Our target was cytochrome c from Echinicola: MIKAALTTVLVFTYLGWGAISLPPQDDLKASIKRGEEVYKDFCITCHMPDGKGVEGTFPPLAGADFLLEKRKESIHAIKYGLSGKISVNGQTYNNTMTNLRLYDDEVADVMNYILNTWGNKSTKKVTEKEVKNIEEGKPTAK

Our starting binder was a nanobody: QVQLQESGGGLVQAGGSLRLSCAASGNISSSDVLGWYRQAPGKEREFVAAIAYSGRAKYADSVKGRFTISRDNAKNTVYLQMNSLKPEDTAVYYCASITQLYWGQGTQVTVSS

Predicted structure:
Amino acid sequence: MIKAALTTVLVFTYLGWGAISLPPQDDLKASIKRGEEVYKDFCITCHMPDGKGVEGTFPPLAGADFLLEKRKESIHAIKYGLSGKISVNGQTYNNTMTNLRLYDDEVADVMNYILNTWGNKSTKKVTEKEVKNIEEGKPTAK
Amino acid sequence: QVQLQESGGGLVQAGGSLRLSCAASGNISSSDVLGWYRQAPGKEREFVAAIAYSGRAKYADSVKGRFTISRDNAKNTVYLQMNSLKPEDTAVYYCASITQLYWGQGTQVTVSS
């Protein structure tokens, strides 16, 4: 008597997710941590450890309407520098922020840091692609 | 008041090297970003290189791979090693405190063809 064993072959479709799928994109937390190091290196002397700047000379980043309402202009300022008159929280500033030749990933990381530090909060991560797409001319889309 | 003093400029043949030094004195912050700008005759002053206190360096595209900026934080001194010099590198080179807008008196670099 031969017992035929029915072997059900379960085909495991093993999707190589780790080989093909991108990891979760640059975690905002990781970007903020990298951005803190960029801030310490290039920004802190003017904008201060607390992001309050120097009244009348270097604008604040903490609670700053310019930063929080003018995202593209803020990215443009870091990427290309900024000169001329701006208003921040009702105060006029007319100083120069030099172009320090930060890489697009460093601009993205420091933007995420300043947007999420000192009581600032922004869940929309700034990406390297977003920074790359900011051209030297006017930042505003028509 | 911060004072910036450049040295090491001179005349060099194309393909040669020079090393510039900048000594910073006075109330300069150890966190200040120091760097170099240059100005050729009839041109605007342009960025060359900058270095953070951590040693993180930035370069203009025109000098990348040929120039190296470094700093000695204990002496508040910045160095610019310039290799593979070209005639278009001819300029007055200014040491700068990027954040305080201080400039040195400049040192002439002349690269002959």
């Amino acid at each position: 008597m031969i017992k035929a064993a029915l072997t059900t072959v379960l085909v495991f479709t093993y999707l190589g997710w780790g080989a093909i799928s991108l990891p979760p994109q640059d975690d905002l937390k990781a970007s903020i941590k990298r951005g803190e190091e960029v801030y310490k290196d290039f920004c802190i002397t003017c904008h201060m450890p607390d992001g309050k700047g120097v009244e009348g000379t270097f604008p604040p980043l903490a609670g700053a309407d310019f930063l929080l309402e003018k995202r593209k202009e803020s990215i443009h300022a870091i990427k290309y520098g900024l000169s001329g008159k701006i208003s921040v929280n009702g105060q006029t500033y007319n100083n120069t922020m030099t172009n320090l030749r930060l890489y697009d990933d460093e601009v993205a990381d420091v933007m995420n840091y300043i947007l999420n530090t000192w009581g600032n909060k922004s869940t929309k991560k700034v990406t390297e692609k977003e920074v790359k797409n900011i051209e030297e001319g006017k930042p505003t889309a028509k | 008041q911060v004072q910036l003093q450049e040295s090491g400029g001179g005349l060099v043949q194309a393909g040669g090297s020079l090393r510039l030094s900048c000594a910073a004195s006075g109330n300069i912050s150890s966190s200040d970003v120091l760097g170099w700008y240059r100005q050729a005759p009839g041109k605007e002053r342009e960025f060359v290189a900058a270095i953070a206190y951590s040693g993180r360096a930035k370069y203009a595209d025109s000098v990348k791979g040929r120039f190296t900026i470094s700093r000695d934080n204990a002496k508040n001194t910045v160095y610019l090693q310039m290799n593979s010099l070209k005639p278009e590198d001819t300029a007055v080179y200014y040491c700068a405190s990027i954040t305080q807008l201080y400039w040195g008196q400049g040192t002439q670099v002349t690269v002959s063809s």

The site combined the target's helical residues E37, V38, D41, F42, T45 and E106 with its loop from T98 to Y103. Numbering runs sequentially along each chain, without an antibody scheme. Every structure and binding effect I describe was computed, and none was measured. Each step started from the baseline, the best design up to that point.

We began with S to F at position 54, in CDR2, where serine hydrogen-bonded to the target's D41. Predicted binding was greatly reduced, and no reliable pose emerged. Phenylalanine could not supply that bond, and its ring may have been too bulky.

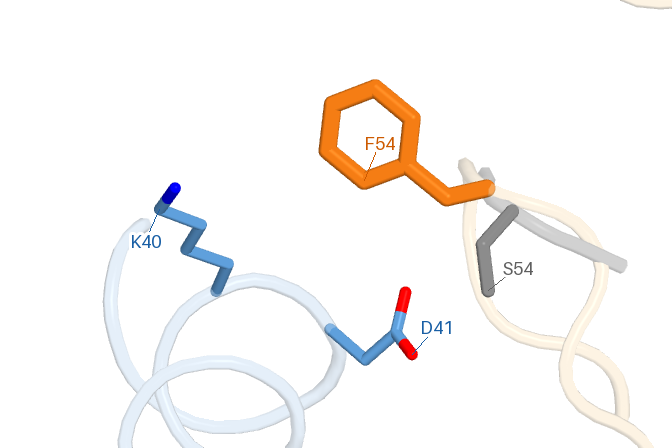
S to F at position 54, with the old side chain gray, the new one orange and target residues K40 and D41 blue. The close-ups each come from a single predicted structure, whose polar contacts are dashed; some don't hold up in repeat predictions, and the text doesn't count them.

The next step paired S to A at position 31, in CDR1, with A to V at position 52, in CDR2. The serine made a backbone hydrogen bond to the target's T45, and the alanine rested against its D41 and F42. Together they reduced predicted binding and left the pose uncertain. Valine may have crowded the interface, but neither change was isolated.

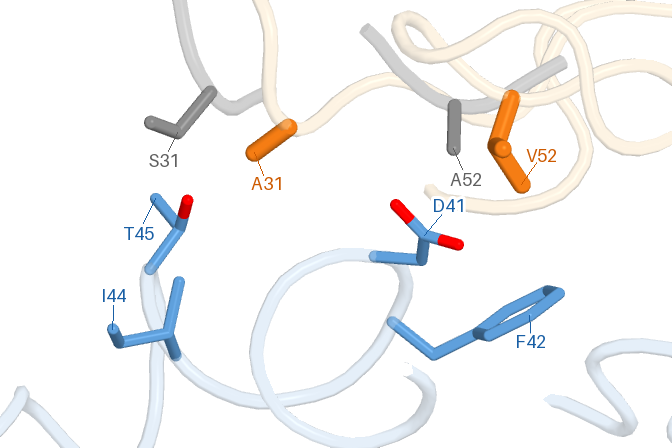
A to V at position 52 and S to A at position 31, with target D41, F42, I44 and T45.

Then came Y to E at position 59, a CDR2 tyrosine that only grazed the target's R101. Predicted binding was sharply reduced, with no dependable pose. So faint a contact did not explain so large a loss.

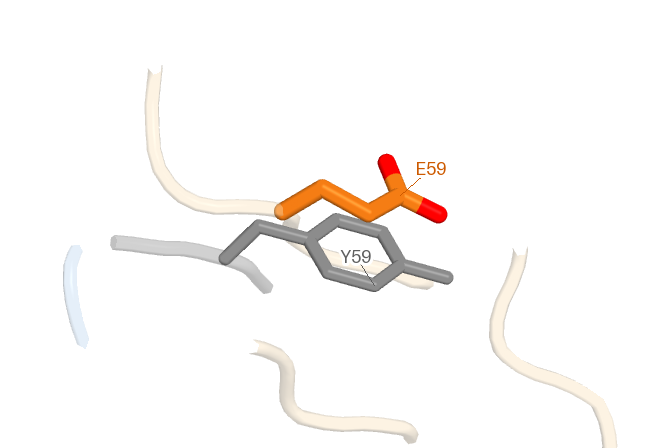
Y to E at position 59, with no target residue near enough to draw.

In CDR3, the change was T to K at position 99, where threonine lay against the target's T45. Predicted binding improved, and this became the baseline. Lysine hydrogen-bonded to T45 and reached the target's F42, probably thanks to its length. Other contacts shifted too: binder K58 and Y59 engaged target Y103, and binder I98 traded packing for a backbone hydrogen bond with target T98. Meanwhile, binder S31 and K58 let go of target T45 and L102, respectively.

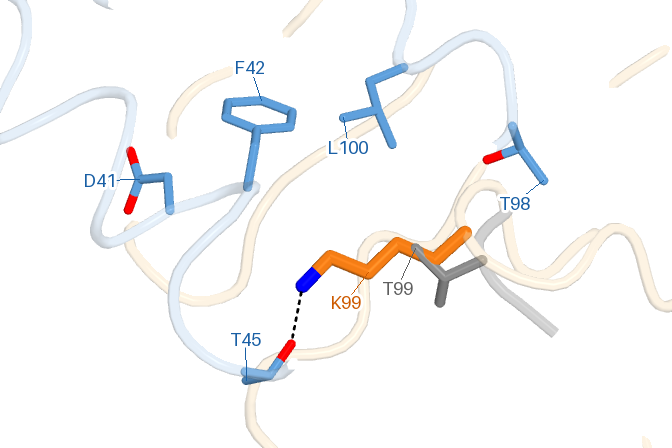
T to K at position 99, the old binder overlaid on the new pose, with target F42, T45 and L100.

Next were Y to F at position 59 and I to L at position 98, in CDR3. The old residues made backbone hydrogen bonds to the target's Y103 and T98, respectively, and isoleucine also touched its L100. The pair improved predicted binding, and both were kept. Both bonds survived while leucine gave up the L100 contact, so the contacts neither explained the gain nor singled out one change.

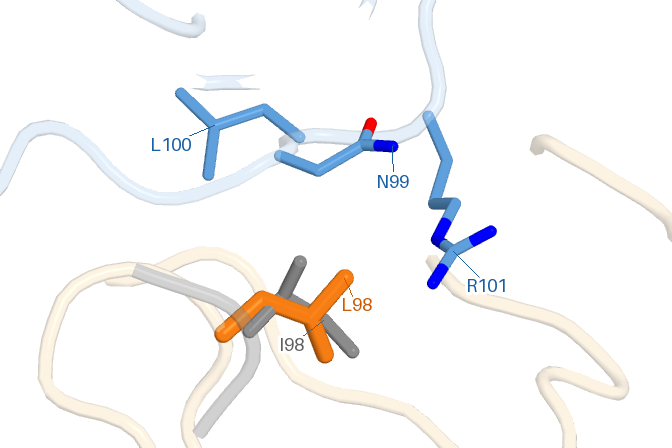
I to L at position 98, beside target N99, L100 and R101.

That brought us to K to R at position 58, in CDR2. Lysine lay against the target's R101 and Y103 and formed a salt bridge with its E106. Predicted binding improved, so arginine joined the baseline. It kept those contacts, added the target's F42 and hydrogen-bonded to the R101 backbone, while binder K99 gained target L100. Arginine's broad, charged tip probably let it serve several partners at once.

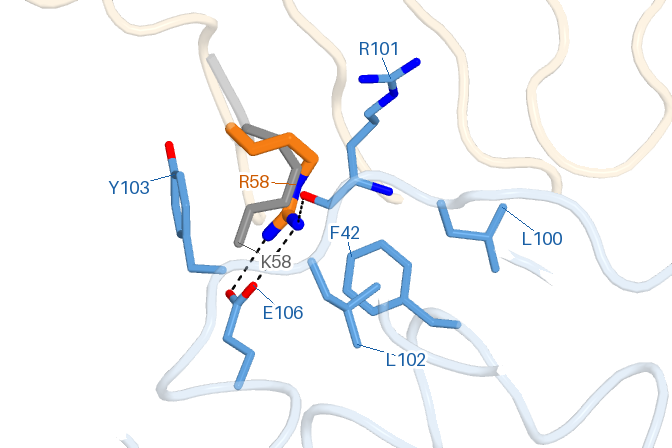
K to R at position 58, among target F42, R101, Y103 and E106.

The following step combined S to R at position 31 with R to K at position 58. Serine only brushed the target's T45, whereas arginine held its F42, R101, Y103 and E106. Predicted binding was reduced. Position 31 stayed peripheral, and lysine lacked the bond to the R101 backbone, a likely cause given the previous step.

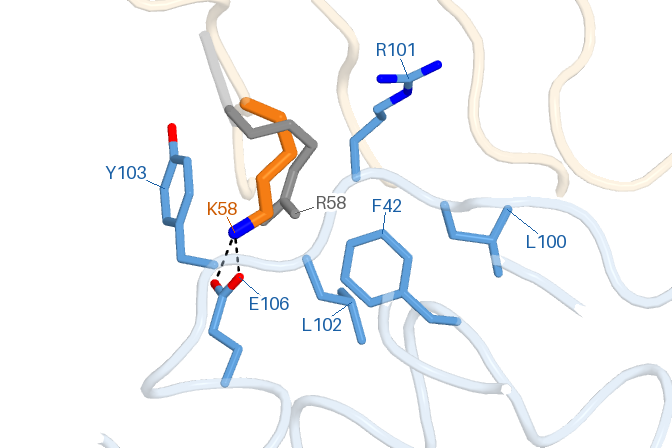
R to K at position 58, among target F42, R101, Y103 and E106.

What about K to T at position 99, where lysine touched the target's F42 and L100 and hydrogen-bonded to its T45? This reduced predicted binding. Threonine made only glancing contacts and no bond to T45, apparently lacking the reach.

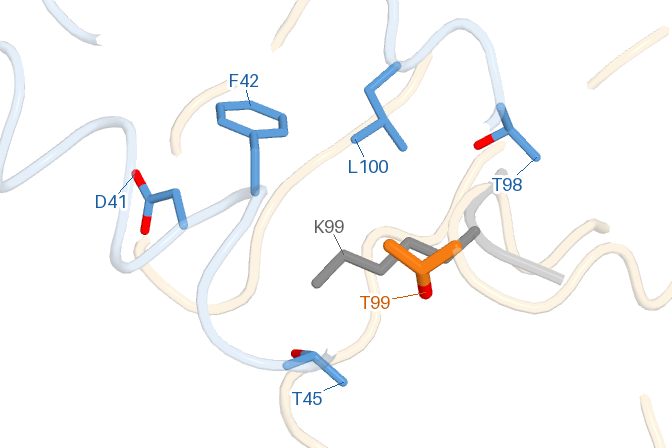
K to T at position 99, with target F42, T45, T98 and L100.

Next door came L to N at position 98, where leucine made a backbone hydrogen bond to the target's T98. The reduction in predicted binding was large. That bond disappeared, and binder K99 lost its packing against target F42 and L100. A hydrophobic side chain here may have helped position CDR3.

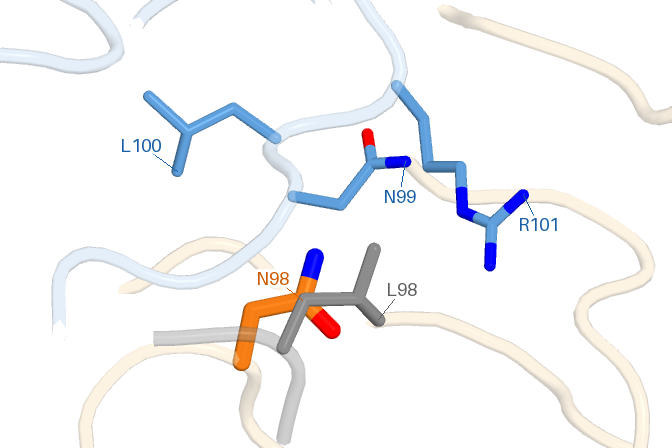
L to N at position 98, beside target N99, L100 and R101.

We then saw A to F at position 52, where alanine sat against the target's D41 and F42. Predicted binding was strongly reduced, and the binder could not be placed with confidence. As the earlier valine had hinted, there was probably little spare room.

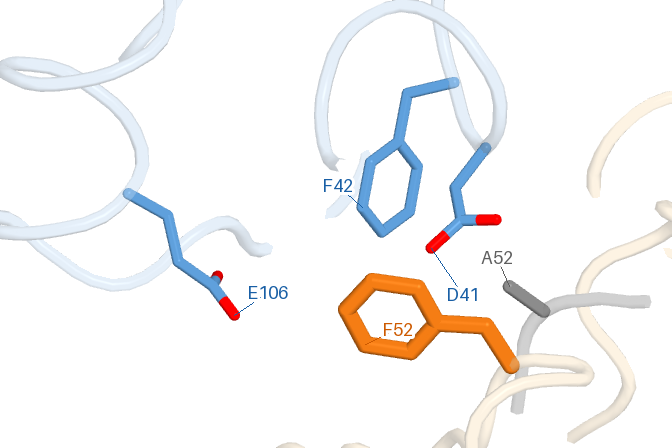
A to F at position 52, with target D41, F42 and E106.

The next change was S to G at position 31, whose serine grazed the target's T45. Predicted binding was essentially unchanged, and the baseline kept serine. Glycine merely brushed the target's D41, suggesting little depended on this side chain.

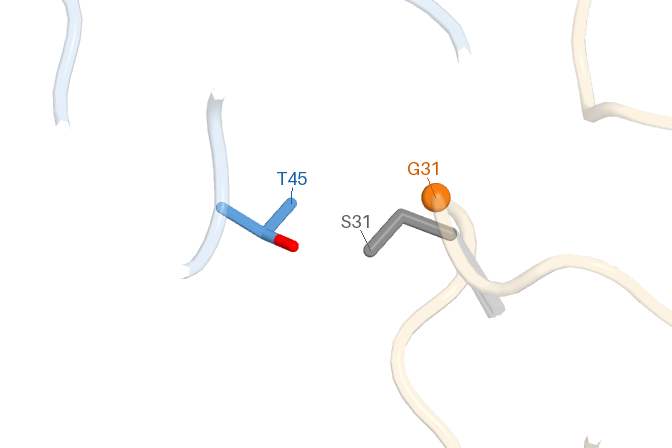
S to G at position 31, near target T45.

Then came R to L at position 58, replacing the arginine that linked the target's F42, R101, Y103 and E106. Predicted binding was greatly reduced, and no trustworthy pose was found. Leucine could offer neither the salt bridge nor the side-chain hydrogen bond, which likely mattered.

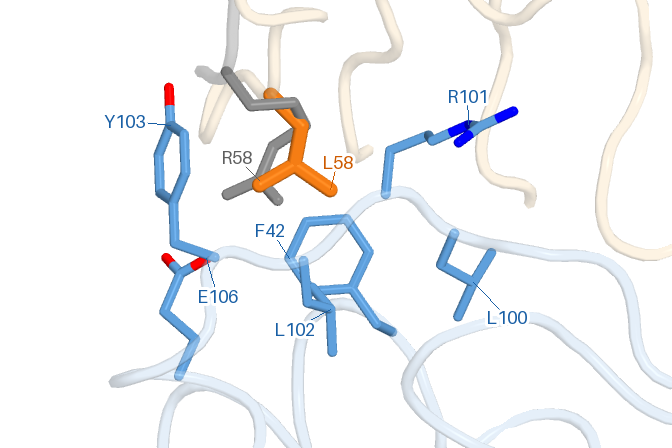
R to L at position 58, among target F42, R101, Y103 and E106.

Another step joined R to Q at position 58 with K to W at position 99. Arginine held those same four target residues, and lysine contacted the target's F42, T45 and L100. The result was reduced predicted binding. Glutamine kept F42 and Y103, lost R101, and met E106 with a hydrogen bond in place of the salt bridge. Tryptophan lay against target T45 and C46 without lysine's hydrogen bond. Either change could have been responsible.

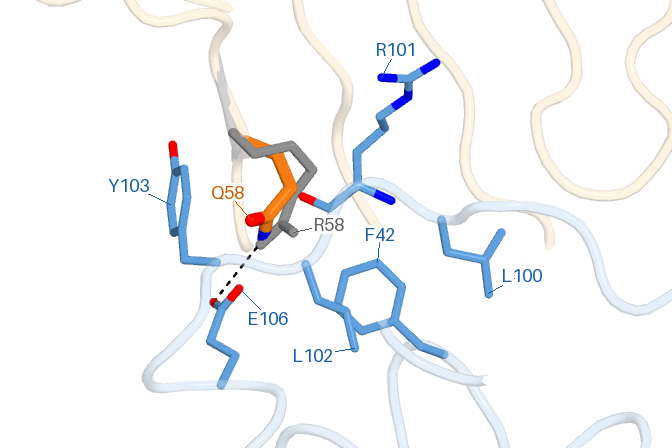
R to Q at position 58, among target F42, R101, Y103 and E106.

Back in CDR1, we had S to T at position 31, with serine lightly touching the target's T45. Predicted binding stayed about level, so serine remained. Threonine's contact was just as faint, consistent with a position at the rim.

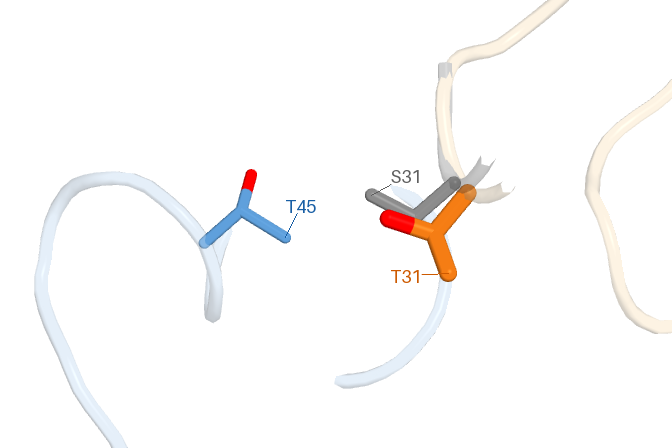
S to T at position 31, near target T45.

Next was R to Y at position 56, in CDR2. Arginine formed salt bridges with the target's D41 and E106 and leaned on its F42. This change reduced predicted binding. Tyrosine kept F42 and hydrogen-bonded to E106, but D41 was lost, as was binder K99's contact with target L100. A neutral ring was probably a poor substitute for a charge between two acids.

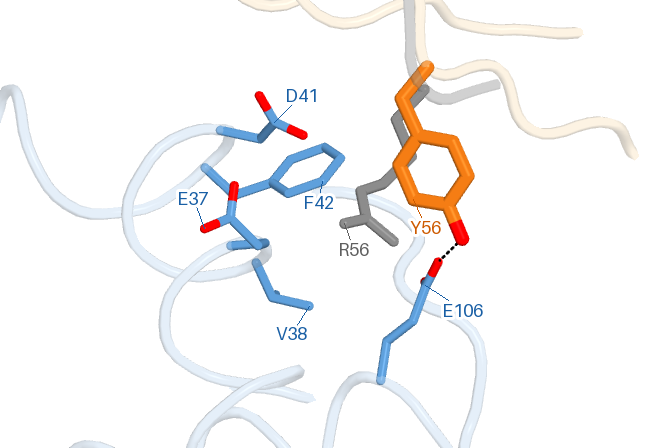
R to Y at position 56, with target D41, F42 and E106.

With R to L at position 56, the same two salt bridges and F42 contact were in play. Predicted binding was reduced here too. Leucine retained only the target's F42, suggesting that packing alone could not replace the charge.

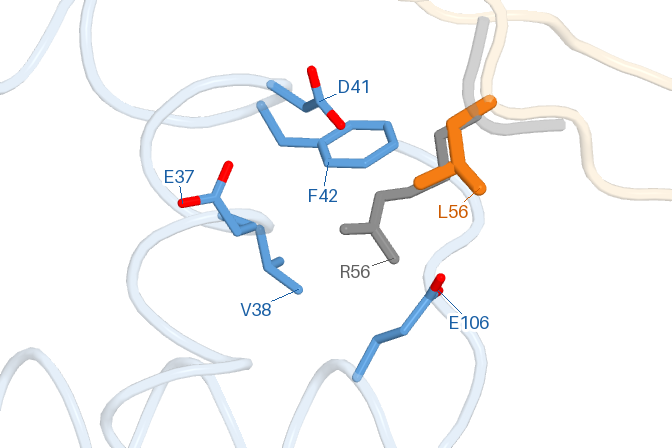
R to L at position 56, with target D41, F42 and E106.

We then had R to Y at position 58, where arginine bridged to the target's E106 and contacted its F42, R101 and Y103. Predicted binding was heavily reduced, leaving no reliable pose. A rigid, uncharged ring presumably could not reproduce that network.

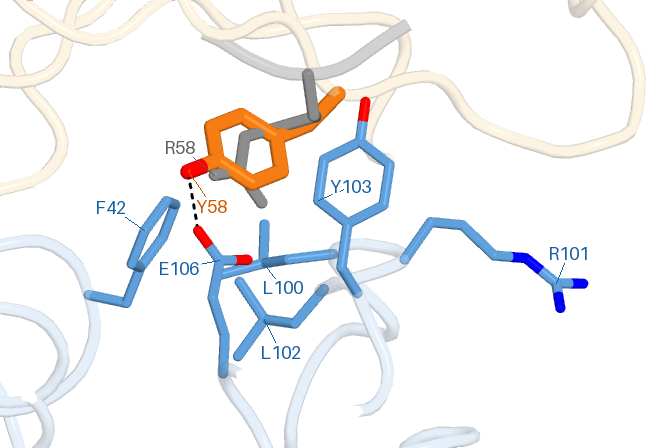
R to Y at position 58, among target F42, R101, Y103 and E106.

The best design overall thus carried K to R at position 58, Y to F at position 59, I to L at position 98 and T to K at position 99. Its predicted binding was greatly improved over the start, and its interface was modelled with confidence.

Its sequence was: QVQLQESGGGLVQAGGSLRLSCAASGNISSSDVLGWYRQAPGKEREFVAAIAYSGRARFADSVKGRFTISRDNAKNTVYLQMNSLKPEDTAVYYCASLKQLYWGQGTQVTVSS

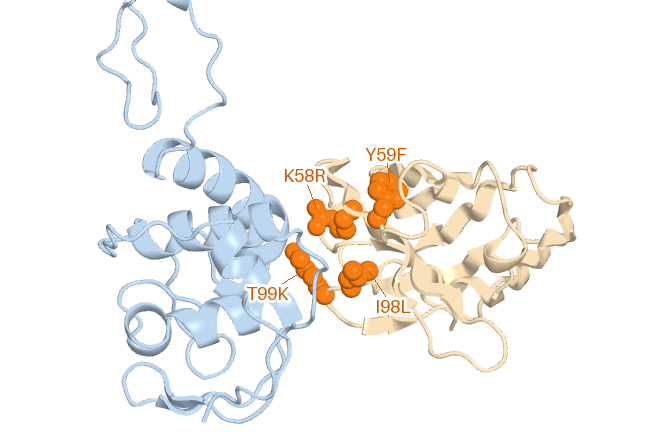
The whole final complex, with the target pale blue, the binder pale orange and side chains that differ from the start as orange spheres.

So what did this target want? The predictions favored long, positively charged side chains gathered around its F42. On the binder, R56 paired with target D41 and E106, R58 tied target E106 to the R101 backbone, and K99 spanned target F42, T45 and L100. Alongside these, they favored a small alanine at binder position 52, a hydrogen-bonding serine at 54, an aromatic ring at 59 and a hydrophobic residue at 98, while 31 tolerated glycine or threonine. What they argued against was bulk at 52 or 54, neutral replacements at 56 or 58, glutamate at 59, asparagine at 98 and a short threonine at 99.